Editing a nanobody against an ArnR1-like winged helix-turn-helix protein

Our target is an ArnR1-like winged helix-turn-helix domain-containing protein, of which this sequence may be just one domain.

Target: MSKDEDSFENESHDDLKYLLGEIGIDILLAIDSGAKNFKTIQIFTGCSISCIKGRIPVLLELDLIYKNNNDYFLTEKGIDFKKEMKNETK

The site is mostly helical. One stretch of the target runs from D14 to I23 and displays Y18 and L19 among acidic residues. Another runs from S50 to L62 and includes G54, R55 and a hydrophobic patch at P57 and V58. Loop residues G21 and G46 to S48 complete the surface.

Our binder is a nanobody, numbered sequentially along its chain.

Starting design: QVQLQESGGGLVQAGGSLRLSCVASGRSISDYTVVWFRQAPGKERKFVAAIRDGRTLYAESVKGRFTISRDNAKNTVHLQMNSLKPEDTAVYYCHSFYPYGPDDYWGKGTQVTVSS

Modelled complex:
């Protein structure tokens, strides 16, 4: 696995945002805010468990979140991606 | 209501190729994100590739070997799998979800077995 900080290129972040959509972004932001599992993610986002189960594997494989003892956390890439989304509103 | 059906799986020797299809019925999924996942026995489901419109994304383990594509006229998404390896052995599922809402659909899966 590459350790490069820019292993995701700029186009990759735009593609990620587009592919994930609003619901995928909401799940990422819920995890950032302290939601750690499917139940708490559902409470934070209002998404069905089925919806969350479909998006979590995408977030994991793209290295935006990681799993530790059945809880989810943002990776450094996930934190960087989140910061870029916040900057886009300006 | 959408129903997804995968096809094209089977047994193939390492180095070989397979083309999976995911056909949607009930309504158009042209506005949906479609994802291929795979799951080996006793393991968690893993992301393989995704497509929305013309934008694609691949898991690192399949880049350069797999190509995802969409034929909206047939309401179908394909996964072309080349240079197959035994570690690609899994049940492959297609998953379709609406990026801005809770709608999501799963296929039943198709088995891919790569022998050495």
């Amino acid at each position: 696995m590459s350790k490069d900080e820019d292993s995701f290129e700029n186009e990759s972040h735009d593609d990620l945002k587009y592919l994930l959509g609003e619901i995928g972004i909401d799940i990422l932001l819920a995890i950032d805010s302290g939601a750690k599992n499917f139940k708490t993610i559902q409470i934070f986002t209002g998404c069905s468990i089925s919806c969350i189960k479909g998006r979590i594997p995408v977030l994991l494989e793209l290295d935006l979140i990681y799993k530790n003892n059945n809880d989810y956390f943002l990776t450094e890439k996930g934190i960087d991606f989140k910061k870029e989304m916040k900057n886009e509103t300006k | 209501q959408v129903q997804l059906q995968e096809s094209g799986g089977g047994l193939v020797q390492a180095g070989g190729s397979l083309r999976l299809s995911c056909v949607a019925s009930g309504r158009s999924i042209s506005d949906y994100t479609v994802v291929w996942f795979r799951q080996a026995p006793g393991k968690e489901r893993k992301f393989v590739a995704a497509i929305r419109d013309g934008r694609t994304l691949y898991a690192e383990s399949v880049k350069g070997r797999f190509t995802i594509s969409r034929d909206n006229a047939k309401n179908t998404v394909h996964l072309q799998m080349n240079s197959l390896k035994p570690e690609d052995t899994a049940v492959y599922y297609c998953h379709s979800f609406y990026p801005y809402g809770p709608d999501d659909y799963w296929g039943k899966g198709t088995q891919v077995t790569v022998s050495s």

Every structure and outcome here comes from computation, with nothing measured. Each mutant is made from the running best and compared with it. Both chains have an R55, so keep an eye on whose it is.

Mutant 1. We begin with G101F and D104Y in CDR3, and predicted affinity falls steeply. In the starting design, G101 grazes the target's I23 and R55, while D104 hydrogen-bonds to target S50 and rests against S50 and C51. The mutant has no reliable pose. Two aromatic rings may be too much here, though we cannot separate their effects.

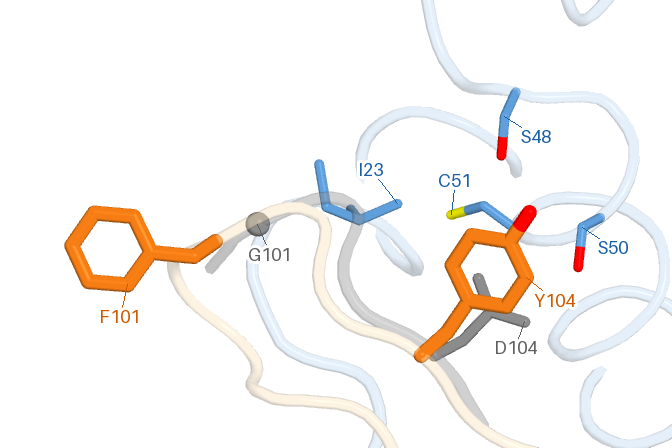
D104Y and G101F, laid onto the earlier design's pose near target I23, S48, S50 and C51, with old side chains gray, new ones orange and target residues blue. In every panel, a dashed line is a polar contact in that particular model; the text goes by what most predictions agree on, which may be fewer bonds.

Mutant 2. R55F in CDR2, with D104T in CDR3, gives a poorer predicted binder. The binder's R55 forms a salt bridge with target D15, hydrogen-bonds to the backbone of D14 and lies against Y18. Phenylalanine can make neither polar interaction, and threonine replaces the carboxylate facing target S50. Either change could matter, and the calculation cannot place this mutant with confidence.

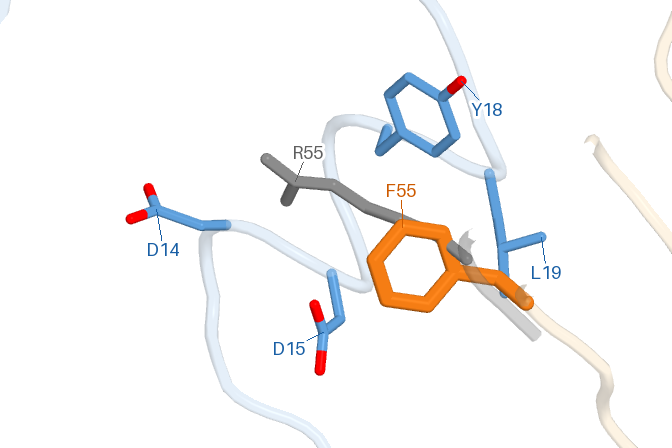
R55F beside target D14, D15, Y18 and L19.

Mutant 3. The single edit T33Y, in CDR1, comes out behind in the prediction. Threonine sits against the target's L19 and hydrogen-bonds to its backbone. With tyrosine, no dependable pose emerges, which suggests that a large ring does not fit so close to the target.

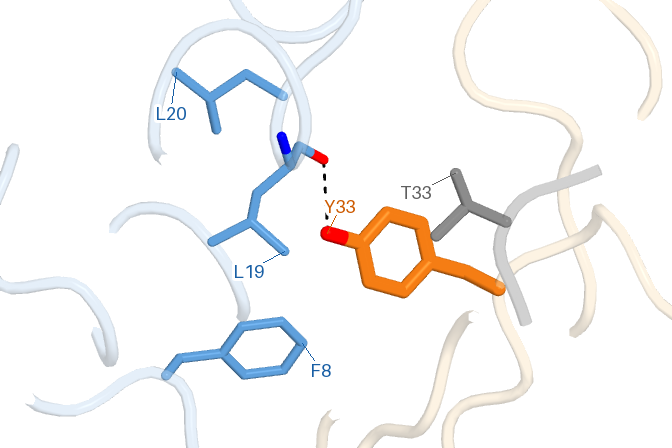
T33Y beside target F8, L19 and L20.

Mutant 4. F97D, in CDR3, is strongly disfavored by the calculation. The phenylalanine leans on the target's R55. You might expect aspartate to pair with that arginine, but we get no trustworthy pose. Perhaps a carboxylate here is too poorly solvated or badly aimed to gain from the nearby charge.

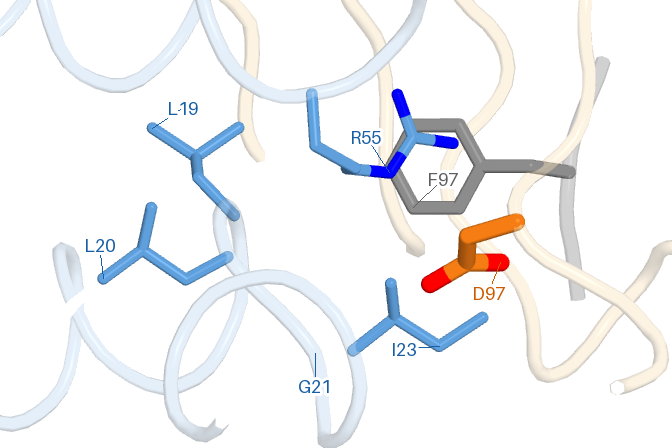
F97D with target L19, L20, G21, I23 and R55.

Mutant 5. With G101R alone, the nanobody is predicted to bind much more weakly. The glycine only brushes the target's I23 and R55, yet replacing it leaves the pose uncertain. The loop may need glycine's small size or backbone freedom, and a positive charge near the target's arginine could add to the trouble.

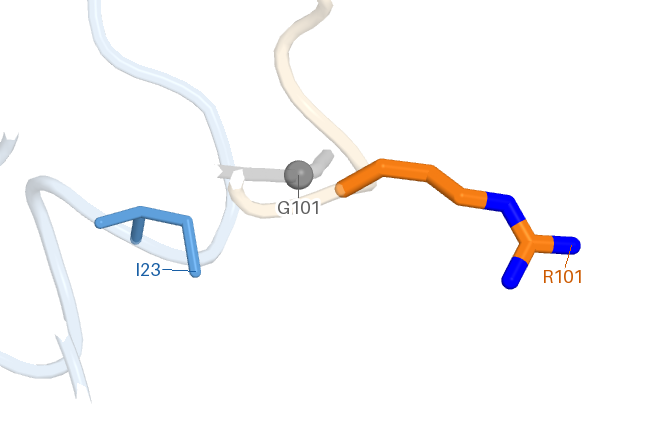
G101R beside target I23.

Mutant 6. R52G, in CDR2, is predicted to bind more tightly. The arginine lies against target Y18 and hydrogen-bonds to its backbone, whereas glycine scarcely reaches Y18 and L19. The binder also loses a hydrogen bond from D53 to Y18, and packing from F37 to target V58 and from A59 to target E61. These losses do not explain the gain, although removing a long side chain might let the loops settle differently. R52G is carried forward in the new running best.

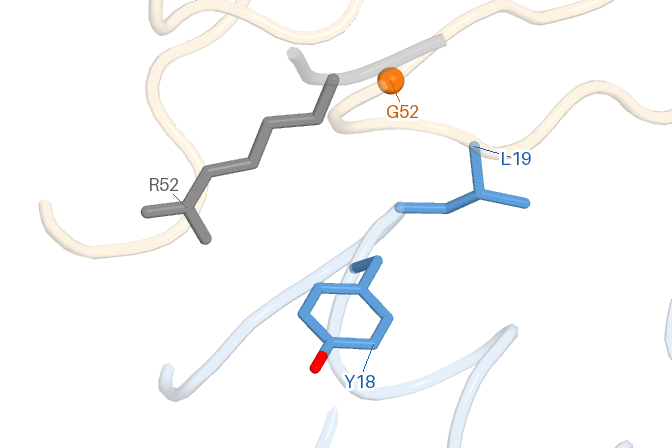
R52G beside target Y18 and L19.

Mutant 7. Next come Y100G and G101R in CDR3, and this pair lands far behind in the prediction. In the running best, Y100 covers target G21 and E22, and the backbone of G101 hydrogen-bonds to the target's R55. The mutant has no credible pose. G101R was already disfavored alone, so we learn little about the tyrosine.

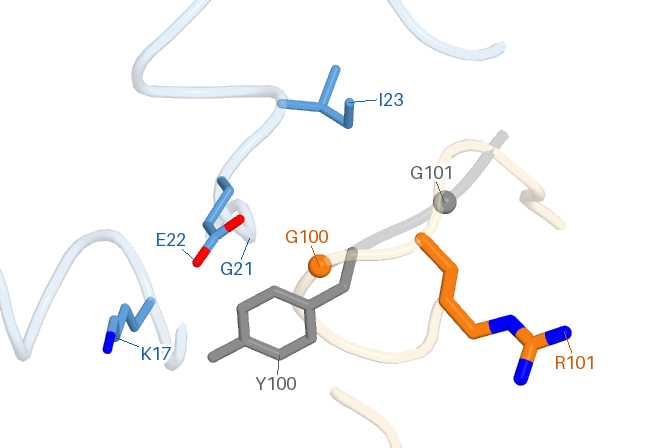
Y100G and G101R near target K17, G21, E22 and I23.

Mutant 8. D53E in CDR2 and P102M in CDR3 leave predicted affinity about the same. D53 rests on target Y18 and shares a backbone hydrogen bond with it, while glutamate makes only a glancing contact. At 102, proline just grazes target C51, but methionine settles against I23 and C47. A loss and a gain may be cancelling, and neither edit is kept.

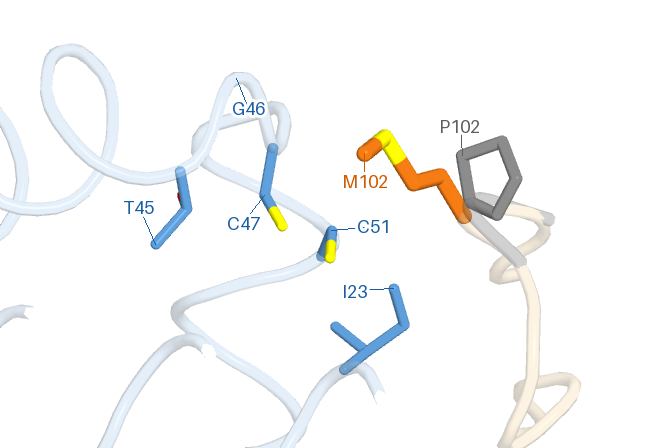
P102M with target I23, T45, G46, C47 and C51.

Mutant 9. R55Y, alone in CDR2, makes a much poorer predicted binder. In the running best, this arginine forms salt bridges with target D14 and D15 and lies along Y18 and L19. Tyrosine keeps contact with D15 and L19 but has no charge to offer. A new hydrogen bond from binder T33 to the backbone of target Y18 does not compensate. As with the earlier phenylalanine, the likely lesson is that this acidic patch wants a positive partner.

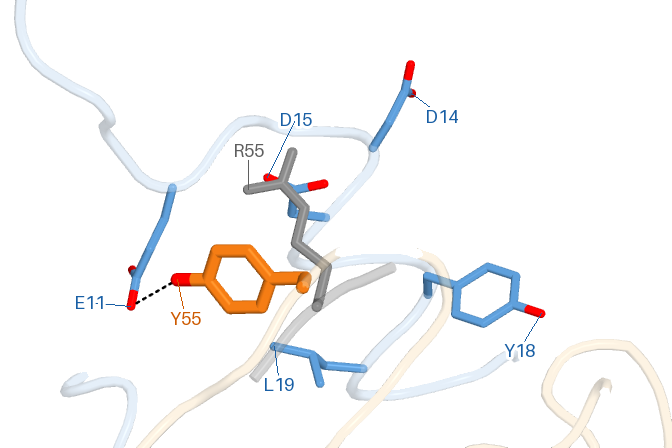
R55Y with target E11, D14, D15, Y18 and L19.

Mutant 10. We make T56S in CDR2, and predicted affinity falls. Neither threonine nor serine holds a steady contact with the target. Elsewhere, binder T33 gains a hydrogen bond to the backbone of target Y18 and binder H95 gains one to the target's R55, while Y100 comes away from target E22. The effect seems indirect, and these shifts give no clear reason for it.

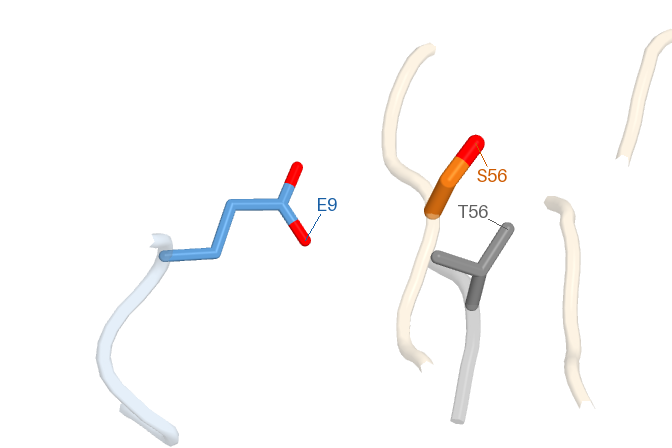
T56S with target E9.

Mutant 11. G52L in CDR2, together with Y98D in CDR3, is heavily disfavored by the calculation. Leucine packs against target Y18, which glycine hardly touches. Meanwhile, position 98 loses its backbone hydrogen bond to the target's R55, and binder Y100 loses contact with target E22. Restoring bulk at 52 may undo the benefit of glycine, but this mutant cannot apportion the blame.

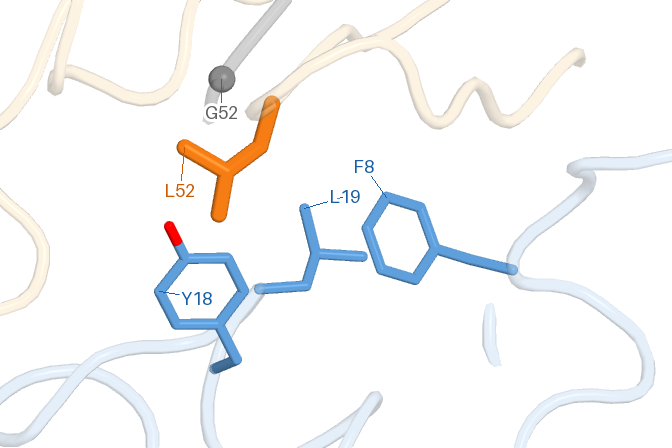
G52L beside target F8, Y18 and L19.

Mutant 12. With T33P in CDR1 and P99R in CDR3, the design is predicted to bind more weakly. Position 33 gives up its packing and hydrogen bond at target L19 and touches Y18 instead. Position 99 trades target L20 for Y18, keeping its backbone hydrogen bond to E22 but losing the one to I23. Binder F97 picks up contact with target L19. The cost may lie in the disturbed backbone pairing, the altered grip on L19, or both.

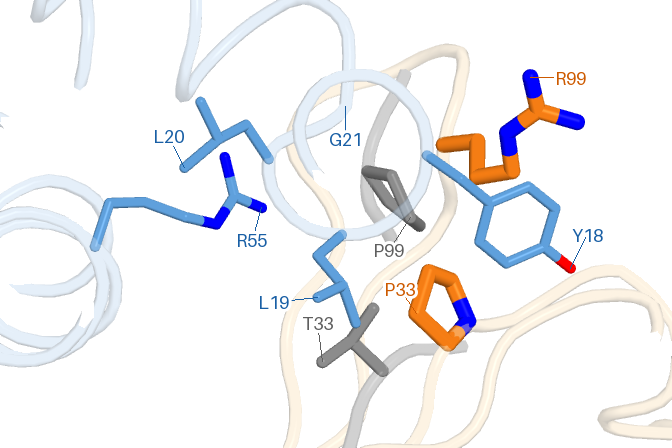
P99R and T33P with target Y18, L19, L20, G21 and R55.

Mutant 13. Y100G and G101L, both in CDR3, send predicted affinity sharply down. Once more we remove the ring lying over target G21 and E22 and replace the glycine whose backbone bonds to the target's R55, and no convincing pose results. Aromatic, charged and aliphatic replacements at 101 have all appeared in disfavored mutants, which suggests a problem with size or loop geometry beyond charge alone.

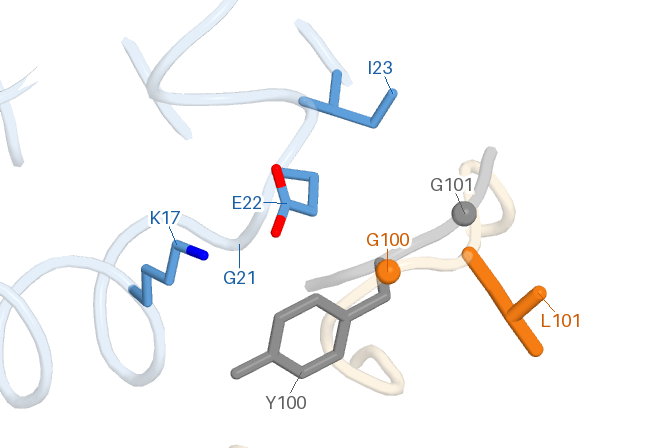
Y100G and G101L near target K17, G21, E22 and I23.

Mutant 14. F97G and Y98D, side by side in CDR3, come out ahead in the prediction. Glycine gives up phenylalanine's packing against the target's L20 and R55, and D98 keeps the backbone hydrogen bond to that arginine. Further along the loop, P102 now meets target C47, the backbone of D103 bonds to the target's R55, and D104 bonds to the backbone of target C51. Shedding two rings may let the loop seat more closely, with a freedom that aspartate at 97 did not provide. Y98D also appeared in a disfavored mutant, so the credit belongs to the pair, and both edits join the running best.

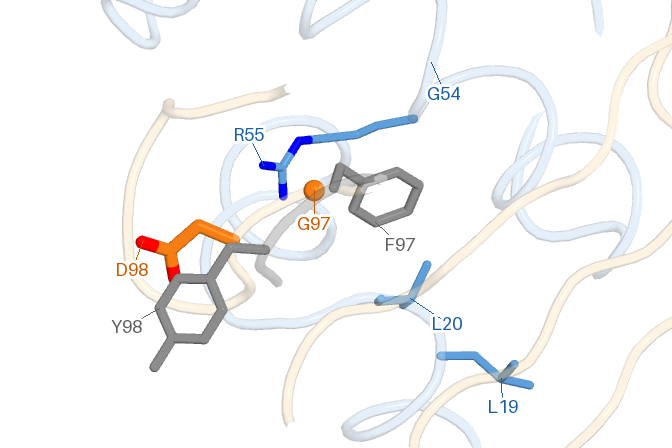
F97G and Y98D with target L19, L20, G54 and R55.

Mutant 15. Y32D and T33V, in CDR1, yield a better predicted binder. Position 32 has no lasting target contact before or after. At 33, threonine's hydrogen bonds to the backbone of target Y18 and L19 give way to valine packing against L19. Valine is about threonine's size and wholly nonpolar, so it plausibly suits that leucine better than bulky tyrosine or constrained proline. An indirect effect of Y32D remains possible, and we carry both forward.

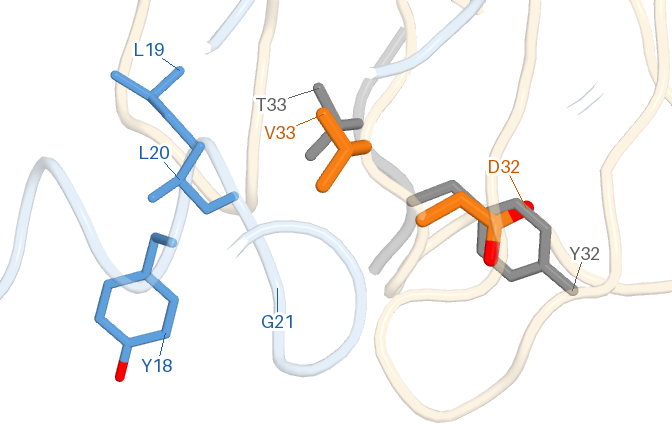
T33V and Y32D near target Y18, L19, L20 and G21.

Mutant 16. G52N and L57F, in CDR2, are predicted to bind far more weakly. G52 only skims target Y18 and L19, while L57 nestles against target L19, E61 and L62. With both enlarged, the pose is no longer reliable. Crowding around L19 is a reasonable guess, and either edit could cause it.

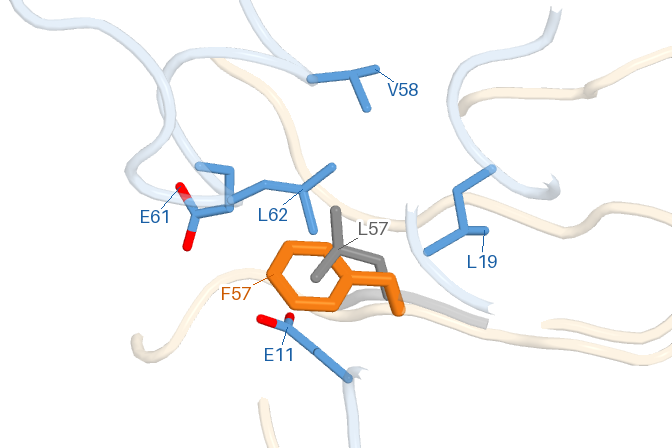
L57F with target E11, L19, V58, E61 and L62.

Mutant 17. For S28T in CDR1 with T56S in CDR2, predicted affinity is essentially unchanged. Position 28 makes no steady target contact, and either residue at 56 just brushes target L19. T56S was disfavored earlier, so its effect may depend on the surrounding sequence or be offset by S28T. The running best stays as it is.

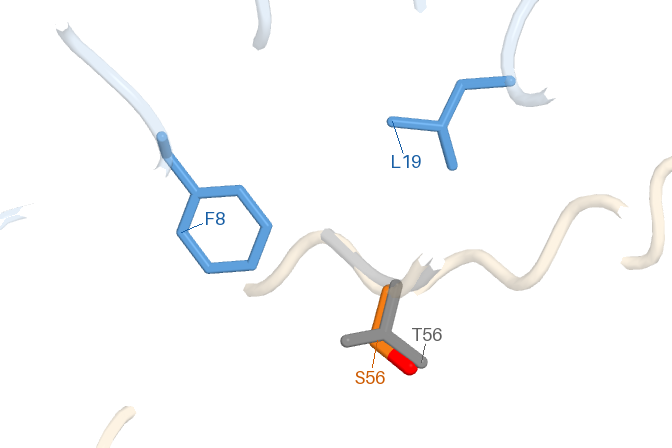
T56S with target F8 and L19.

The best design overall is mutant 15, carrying Y32D, T33V, R52G, F97G and Y98D. It has a confidently modelled interface and is predicted to bind much more tightly than the starting design.

Final design: QVQLQESGGGLVQAGGSLRLSCVASGRSISDDVVVWFRQAPGKERKFVAAIGDGRTLYAESVKGRFTISRDNAKNTVHLQMNSLKPEDTAVYYCHSGDPYGPDDYWGKGTQVTVSS

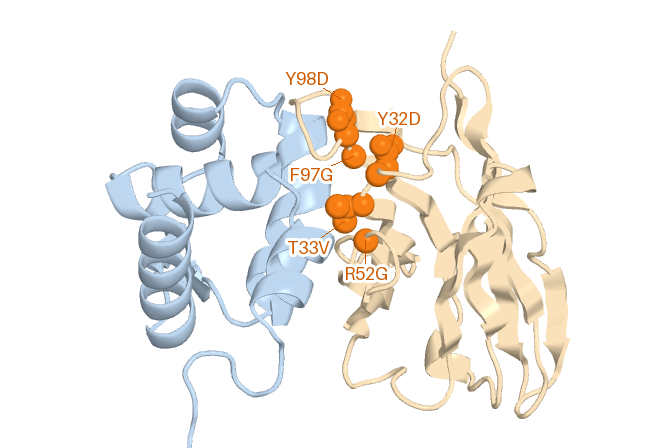
The final complex, with the target pale blue, the binder pale orange and side chains that differ from the start as orange spheres.

So what does this target want? Around its D15, Y18 and L19, the predictions favor a positive charge and compact nonpolar side chains. The binder's R55 supplies the salt bridge, V33 and L57 meet the leucine, and D53 rests on the tyrosine. Glycine is the favored residue at binder position 52.

Much of CDR3's modelled grip comes from its backbone. D98, G101 and D103 hydrogen-bond to the target's R55, and P99 pairs with target E22 and I23. The predictions favor keeping glycine at 101 and combining G97 with D98. Among the loop's other contacts, Y100 covers target E22, P102 meets C47, and D104 provides a polar partner for S50 and C51. The binder's framework aromatics F37, F47 and W106 cover the target helix from S50 to E61, although no mutant tests them.

The predictions argue against an aromatic ring at binder positions 33 or 55, aspartate at 97, and added bulk at 101 or, less certainly, at 52. On this surface they favor leaving the loops room to settle, even when that costs a side-chain contact.